A binder for this site had to cover a chemically mixed surface: helices on which methionine, isoleucine and leucine lay among charged and amide side chains, bordered by loops containing glycine and proline. The problem was to shield the oily groups from water without stranding the polar ones. The target was the nucleoid-associated protein K1X39_14745 from Chloroflexota, and the binder was a three-helix miniprotein of 66 residues. All structures were models, and all effects on binding were computed from them rather than measured.

Target sequence: MAKGRRTDFVPRASAPAGGMGINSNTLQRIQQMQDDMKRTQEELEHEIINVTAAGGAITIAVSGQQRIQSIKLDPALVDPNDIGMLEDTLVAAVNEAIVASQAHSAKRLEAVTGGVNIPGFM

Starting binder: MSARLEIISLLHHFRMAMPTAPEEEKESMLRDRKRQVYEIAERHGFDSKDSIHFALLFLESLYENN

Predicted starting complex, target first:
Amino acid sequence: MAKGRRTDFVPRASAPAGGMGINSNTLQRIQQMQDDMKRTQEELEHEIINVTAAGGAITIAVSGQQRIQSIKLDPALVDPNDIGMLEDTLVAAVNEAIVASQAHSAKRLEAVTGGVNIPGFM
Amino acid sequence: MSARLEIISLLHHFRMAMPTAPEEEKESMLRDRKRQVYEIAERHGFDSKDSIHFALLFLESLYENN
Repeated sequence: MAKGRRTDFVPRASAPAGGMGINSNTLQRIQQMQDDMKRTQEELEHEIINVTAAGGAITIAVSGQQRIQSIKLDPALVDPNDIGMLEDTLVAAVNEAIVASQAHSAKRLEAVTGGVNIPGFM
Repeated sequence: MSARLEIISLLHHFRMAMPTAPEEEKESMLRDRKRQVYEIAERHGFDSKDSIHFALLFLESLYENN
């Protein structure tokens, strides 16, 4: 009714029949992984990565959720006669901060998967 | 190593997308993600069939719960 037609990869009859659903051990593992992902996502909000660019003249603090917390500029980098250079440099620095945040979150997510790769699964 | 992370990232993004997806799109989204799991495994020569099957069941669980 709500889902429409399905292939038999996950048979409808596997929904709790005889006290056994879709492999209860596997379902428990899936639930645990979902909980771990949620916890990791929440923790990443508060994990700060400091990124330096432009030879140290720019420091960006970015969260594990790709939120820029702060940008610190060396005043020597600011030339009122060439704001375009500053803008280009900032774009590069912000992109580096995003890459660093993504690498950090990827490492954290990989740790989550280490708990769900069970021999004999499937 | 990169294959495992690609699959986990796919599962995470699907988990984030399903609650707000239009109902009529959810089934095609599930099919697309399942296809992507196999494509990722093929590109990397991924040797963990258990991880592939786990990923497919994970996607089904998210679909059924949303």

Each step mutated the parent, meaning the best binder up to that point.

The first step was Ser51Gly/Leu62Val, both in helix 3. Ser51 had no steady partner, and Leu62 rested on target Gln34. Predicted binding was stronger, and the double mutant became the parent. The binder shifted, with Gly51 grazing target Ile118, Pro119 and Phe121, and Val62 just reaching Gln34. Binder Phe46 now met target Gly120, and binder Ser48 hydrogen-bonded to the backbone of target Pro119. Smaller side chains may have let the binder settle against this loop, but neither mutation was tested alone.

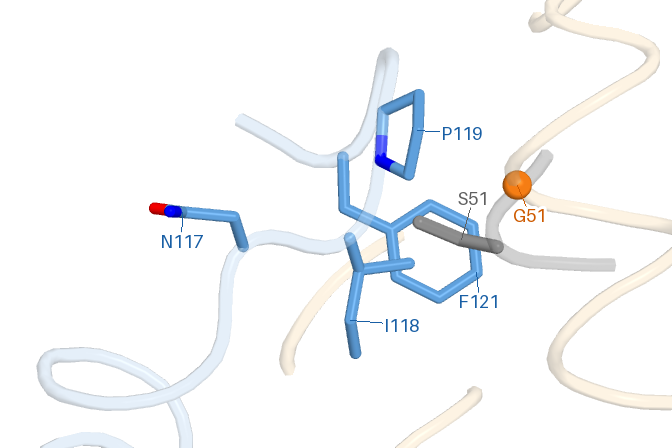
Ser51Gly beside target Ile118, Pro119 and Phe121, with the old side chain gray, the new residue orange and the target blue. Only one of the repeated predictions is pictured each time, with dashes for its possible hydrogen bonds; only those that persist from model to model count as bonds in the text.

Lys34Ile changed a helix 2 residue that made no lasting contact with the target. The variant scored below the parent and was dropped. The isoleucine lay against target Met37 and Thr113, but with the binder in a different pose. A new hydrophobic patch may have encouraged a competing, poorer arrangement.

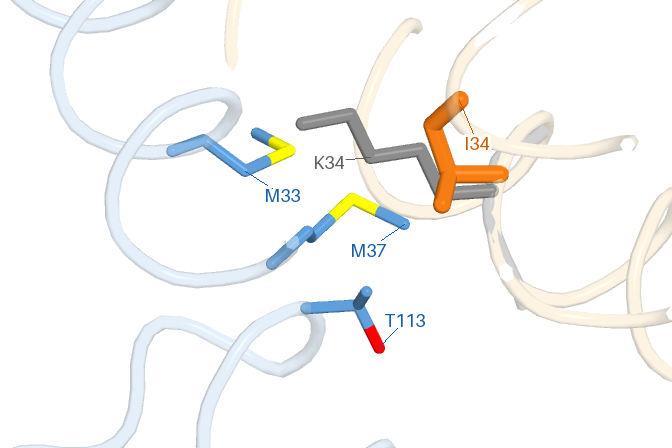
Lys34Ile with target Met33, Met37 and Thr113, the old binder superimposed on the new pose.

In helix 1, Ile8Asp replaced a side chain that sat against target Leu109 and Thr113. Computed binding went down sharply, and the binder could no longer be placed reliably. The likely cause was the cost of stripping water from a carboxylate and burying it with no compensating charge.

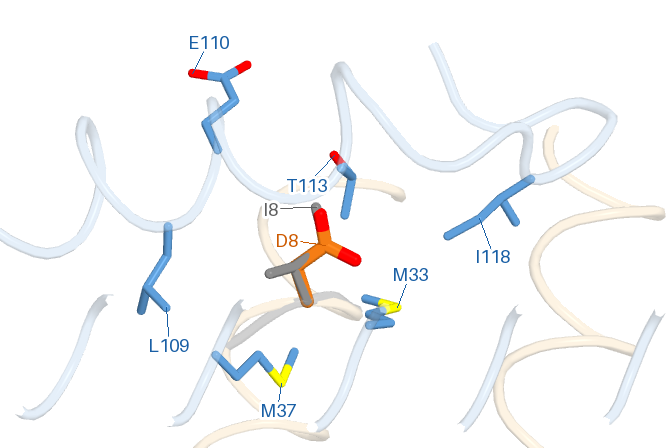
Ile8Asp overlaid on the parent's pose, near target Met33, Met37, Leu109 and Thr113.

Phe54Met exchanged a helix 3 ring that touched target Arg29, Ile30, Met33 and Ile118 for a flexible chain. The mutation was predicted to be harmful. Methionine reached only target Thr26 and Ile30, the pose shifted, and binder Phe46 and Ser48 lost their contacts with the target loop. The broad ring probably bridged helix and loop in a way that hydrophobicity alone could not reproduce.

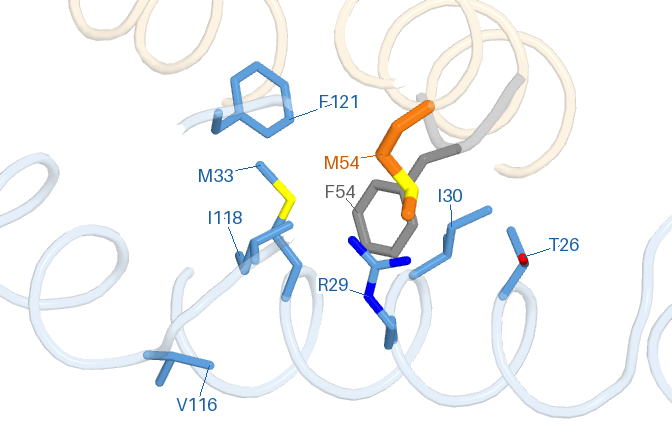
Phe54Met among target Thr26, Arg29, Ile30, Met33 and Ile118.

Next came Arg15Leu in helix 1. The arginine lay along target Gln34, Met37 and Lys38 and hydrogen-bonded to Gln41. Computed binding went up, and Leu15 was carried forward. Leucine kept the same packing partners, while in a shifted pose binder His12 took over the bond to Gln41 and binder Arg4 formed a salt bridge with target Glu110. Leucine plausibly supplied the useful hydrocarbon of arginine without putting a positive charge beside Lys38.

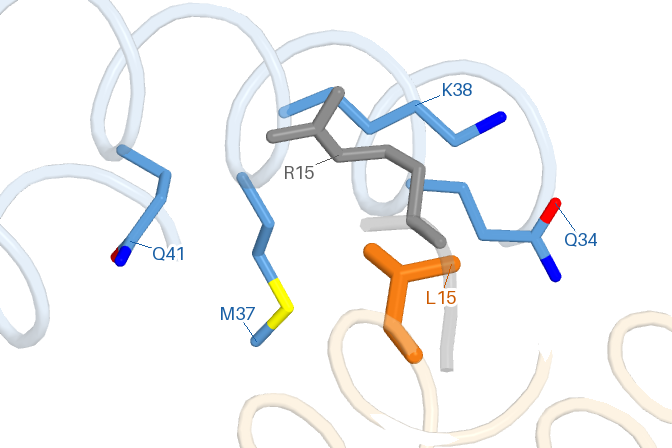
Arg15Leu with target Gln34, Met37, Lys38 and Gln41.

Gly51Ala added a methyl group where glycine skimmed target Pro119, Gly120 and Phe121. The variant scored level with the parent, which was retained. Alanine packed against Gly120 and Phe121, but binder Ser48 lost its hold on Gly120, so gain and loss may have cancelled.

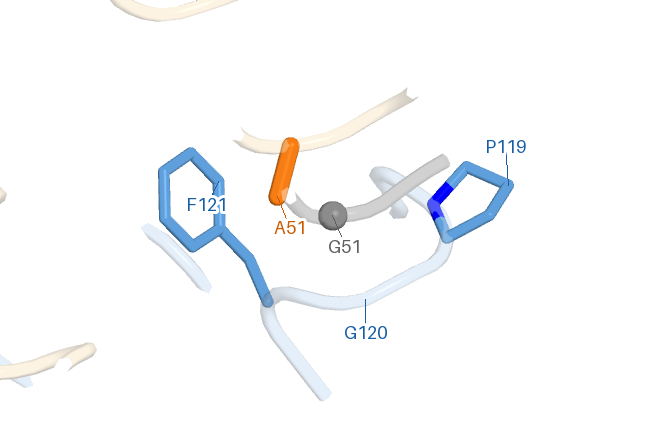
Gly51Ala next to target Pro119, Gly120 and Phe121.

His53Glu put an acid at a helix 3 position with no regular target partner. It was predicted to be harmless, but offered no gain and was not kept. Glutamate found no partner either, as would be expected of a side chain left in water.

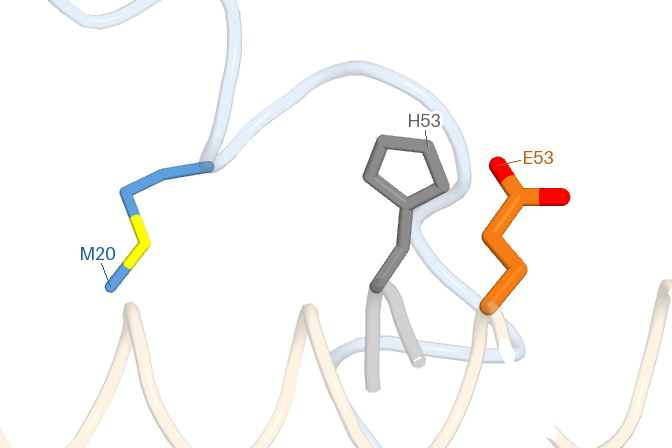
His53Glu shown with target Met20.

The following step was Arg4Lys/Val62Ala. Arg4, in helix 1, paired with target Glu110, hydrogen-bonded to Thr113 and leaned on Phe121, while Val62 only brushed target Gln34. Predicted binding was essentially unchanged, and the parent stayed. Lysine retained just the Phe121 contact, alanine still brushed Gln34, and the backbone of binder Phe58 gained a hydrogen bond to that glutamine. The arginine's polar bonds may have been worth little, or their loss may have been offset.

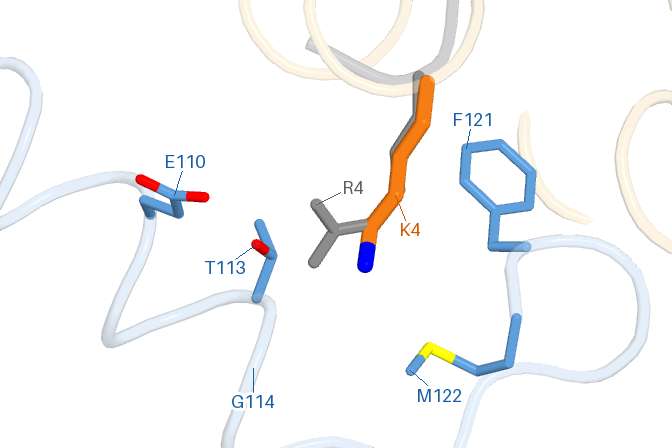
Arg4Lys near target Glu110, Thr113 and Phe121.

His53Phe placed a hydrophobic ring at the position where histidine had no steady contact. Computed binding hardly moved, so histidine remained. Phenylalanine did reach target Ala15, Pro16 and Met20. These belonged to a loop, and the cost of restraining a flexible segment may have consumed the benefit of touching it.

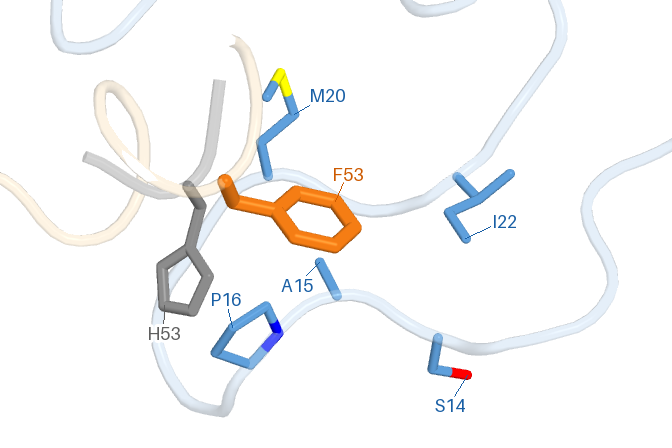
His53Phe with target Ala15, Pro16 and Met20.

Ser9Leu enlarged a helix 1 residue that made only glancing contact with target Leu109. It was computed to be favorable and entered the parent. Leucine packed against both Ala106 and Leu109 of the target, probably extending the hydrophobic patch beside binder Ile8. Farther away, binder Glu23 and Tyr63 engaged target Arg6, and binder Glu64 bonded to the backbone of target Thr7, although Ile8 lost contact with target Met33.

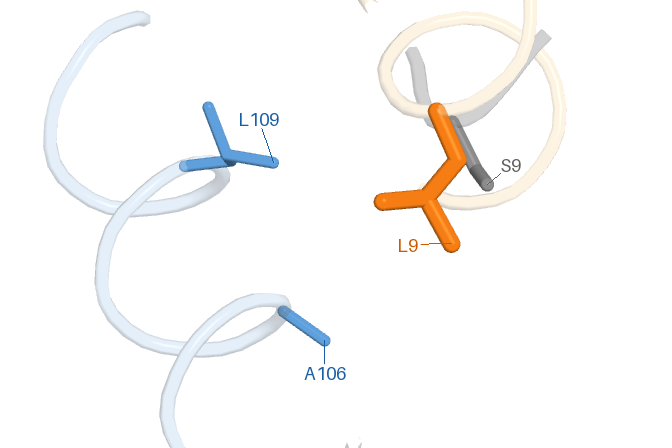
Ser9Leu beside target Ala106 and Leu109.

Leu15Tyr/Val62Thr introduced two hydroxyl groups. Leu15 had covered target Gln34, Met37 and Lys38, with Val62 at the fringe of Gln34. Predicted binding was weaker. Threonine gained a hydrogen bond to Gln34, but tyrosine no longer touched Met37. Uncovering the methionine may have cost more than the bond returned, though the two mutations were not separated.

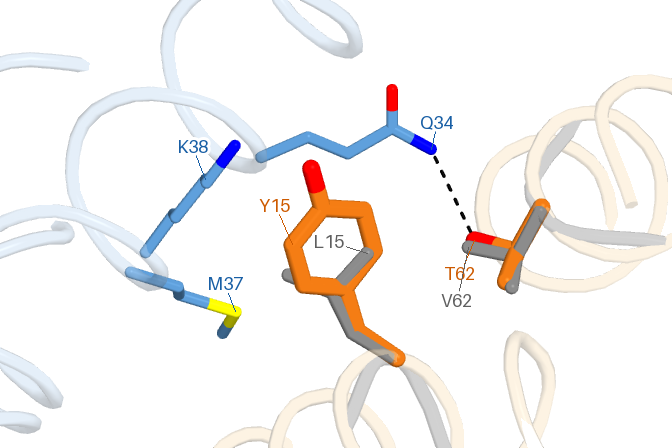
Leu15Tyr/Val62Thr with target Gln34, Met37 and Lys38, the old binder superimposed on the new pose.

Glu60Ile removed a helix 3 charge that lightly touched target Phe9. The change was computed to be neutral and was not adopted. Isoleucine made no persistent contact, suggesting that the position lay too far toward the rim to matter.

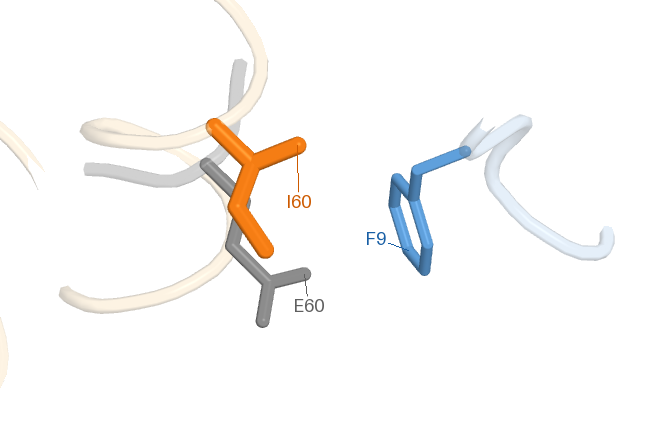
Glu60Ile shown with target Phe9.

Gly51Ser/Phe54Asn altered both the glycine near the target's Pro119 loop and the ring against target Arg29, Ile30, Met33 and Ile118. The variant scored far below the parent and had no dependable pose. Serine had been compatible with docking in the starting binder, and Phe54Met had already lowered computed binding. The small, polar asparagine was therefore the likelier cause, although it was not tested alone.

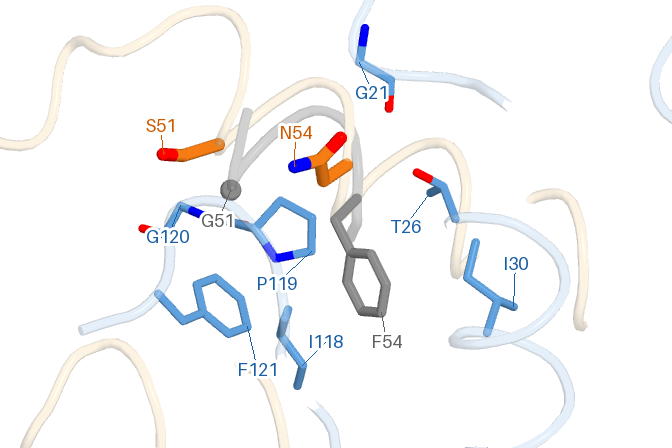
Gly51Ser/Phe54Asn overlaid on the parent's pose, with target Thr26, Ile30, Ile118 and Phe121.

Arg4His/His12Ile changed two helix 1 residues. Arg4 contacted target Glu110, Thr113 and Phe121, while His12 lay against target Met37 and Leu109 and hydrogen-bonded to Gln41. Computed binding went down steeply. His4 kept Thr113 and Phe121 but lost the salt bridge, and Ile12 touched all its predecessor's partners but could not bond to Gln41. Binder Leu9 also left target Ala106. Since the salt bridge had been lost before without a net penalty, suspicion fell on position 12, where a branched hydrocarbon may have fitted poorly or left the amide unsatisfied. Histidine at position 4 could also have contributed.

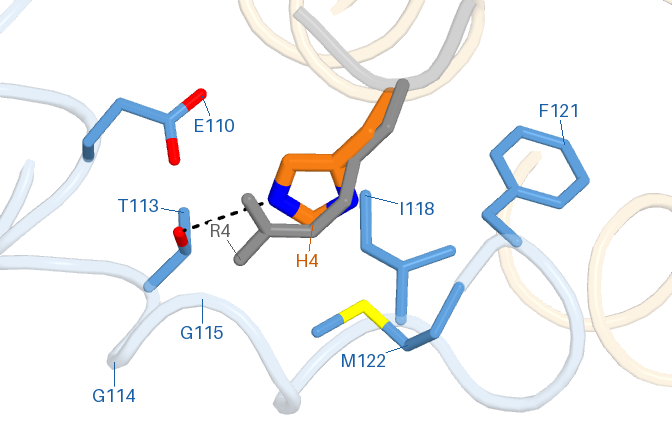
Arg4His near target Glu110, Thr113 and Phe121.

Gly51Ala was then tried in the parent carrying Leu9, where glycine still skimmed target Pro119, Gly120 and Phe121. Predicted binding was about the same, and glycine stayed. Alanine again packed against Gly120 and Phe121, and binder Ser48 again lost its hydrogen bond to Gly120, which supported the idea of an even trade.

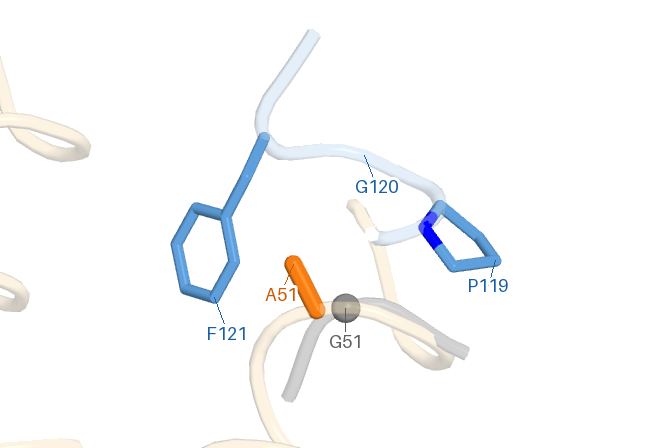
Gly51Ala with the target loop residues Pro119, Gly120 and Phe121.

Met16Leu shortened a helix 1 side chain that spanned target Lys38 and Gln41. The variant scored alongside the parent and was set aside. Leucine held only Gln41, while binder Leu5 picked up target Ala106. The reach to Lys38 was apparently dispensable.

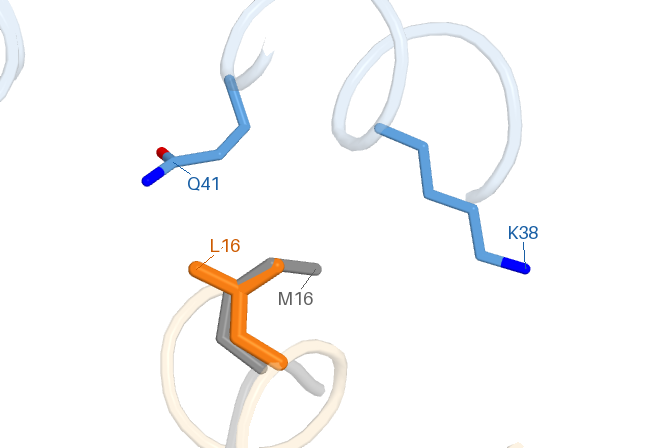
Met16Leu beside target Lys38 and Gln41.

Gly51Ala/Phe58Val combined the alanine at the edge of the target loop with a change farther along helix 3, where Phe58 covered target Ile30, Met33, Gln34 and Met37. The pair was computed to be strongly unfavorable. Ala51 made its usual contacts, but Val58 reached only Ile30. Because Gly51Ala alone had been neutral in this parent, the loss pointed to Phe58Val, with valine presumably too small to fill the ring's space.

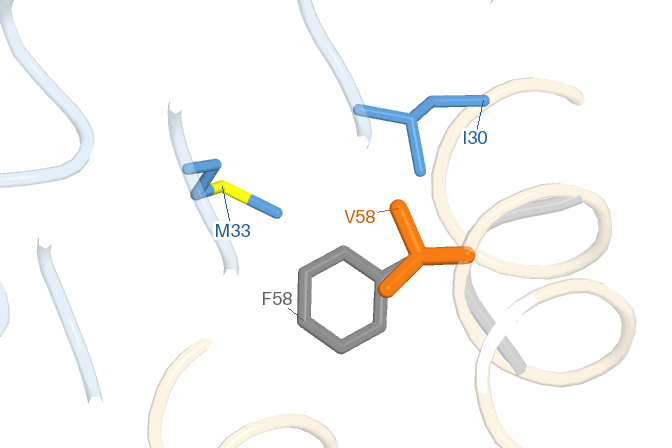
Phe58Val with target Ile30 and Met33, the old binder superimposed on the new pose.

Ile8Val trimmed one carbon from the residue resting on target Leu109 and Thr113. It was predicted to be harmless, without displacing the parent. Valine kept both partners and also touched target Phe121, while binder Arg4 traded its salt bridge for contacts with target Met122. Set beside Ile8Asp, this suggested that nonpolar character mattered more here than exact size.

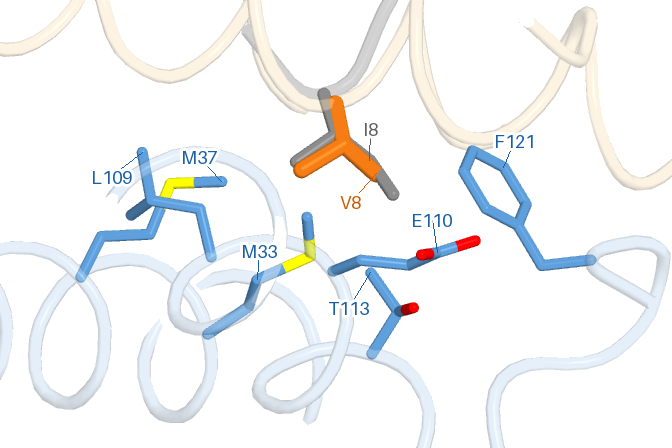
Ile8Val among target Leu109, Thr113 and Phe121.

The best design overall carried Ser9Leu/Arg15Leu/Ser51Gly/Leu62Val, and its predicted binding was far stronger than that of the starting binder.

Final binder: MSARLEIILLLHHFLMAMPTAPEEEKESMLRDRKRQVYEIAERHGFDSKDGIHFALLFLESVYENN

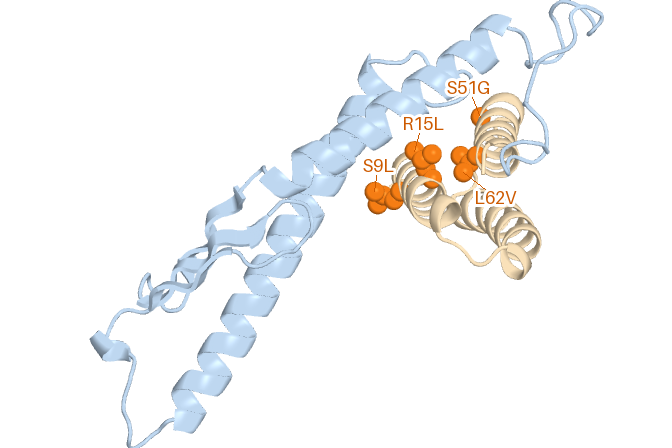
The final complex, with the target pale blue, the binder pale orange and the side chains that differ from the start as orange spheres.

The predictions favored a hydrophobic face built from binder helices 1 and 3. On helix 3, they favored aromatic rings at positions 54 and 58, covering target Ile30 and Met33 and reaching Ile118 and Met37, respectively. On helix 1, they favored isoleucine or valine at 8 against target Leu109 and Thr113, leucine at 9 against target Ala106 and Leu109, and leucine at 15 across target Gln34, Met37 and Lys38. Histidine at 12, bonded to target Gln41, appeared worth keeping, although that evidence came from a double mutant. Glycine and alanine served equally at binder position 51, and binder positions 16, 53 and 60 tolerated the substitutions tried.

The changes to avoid, by the same predictions, were an acid at position 8, smaller or polar replacements for either ring, arginine at 15 beside the target's lysine, and isoleucine at binder position 34, away from the binding face. Extra contacts with the target's loops did not by themselves raise computed binding, whereas well-fitted nonpolar side chains against its helices gave the clearest predicted gains.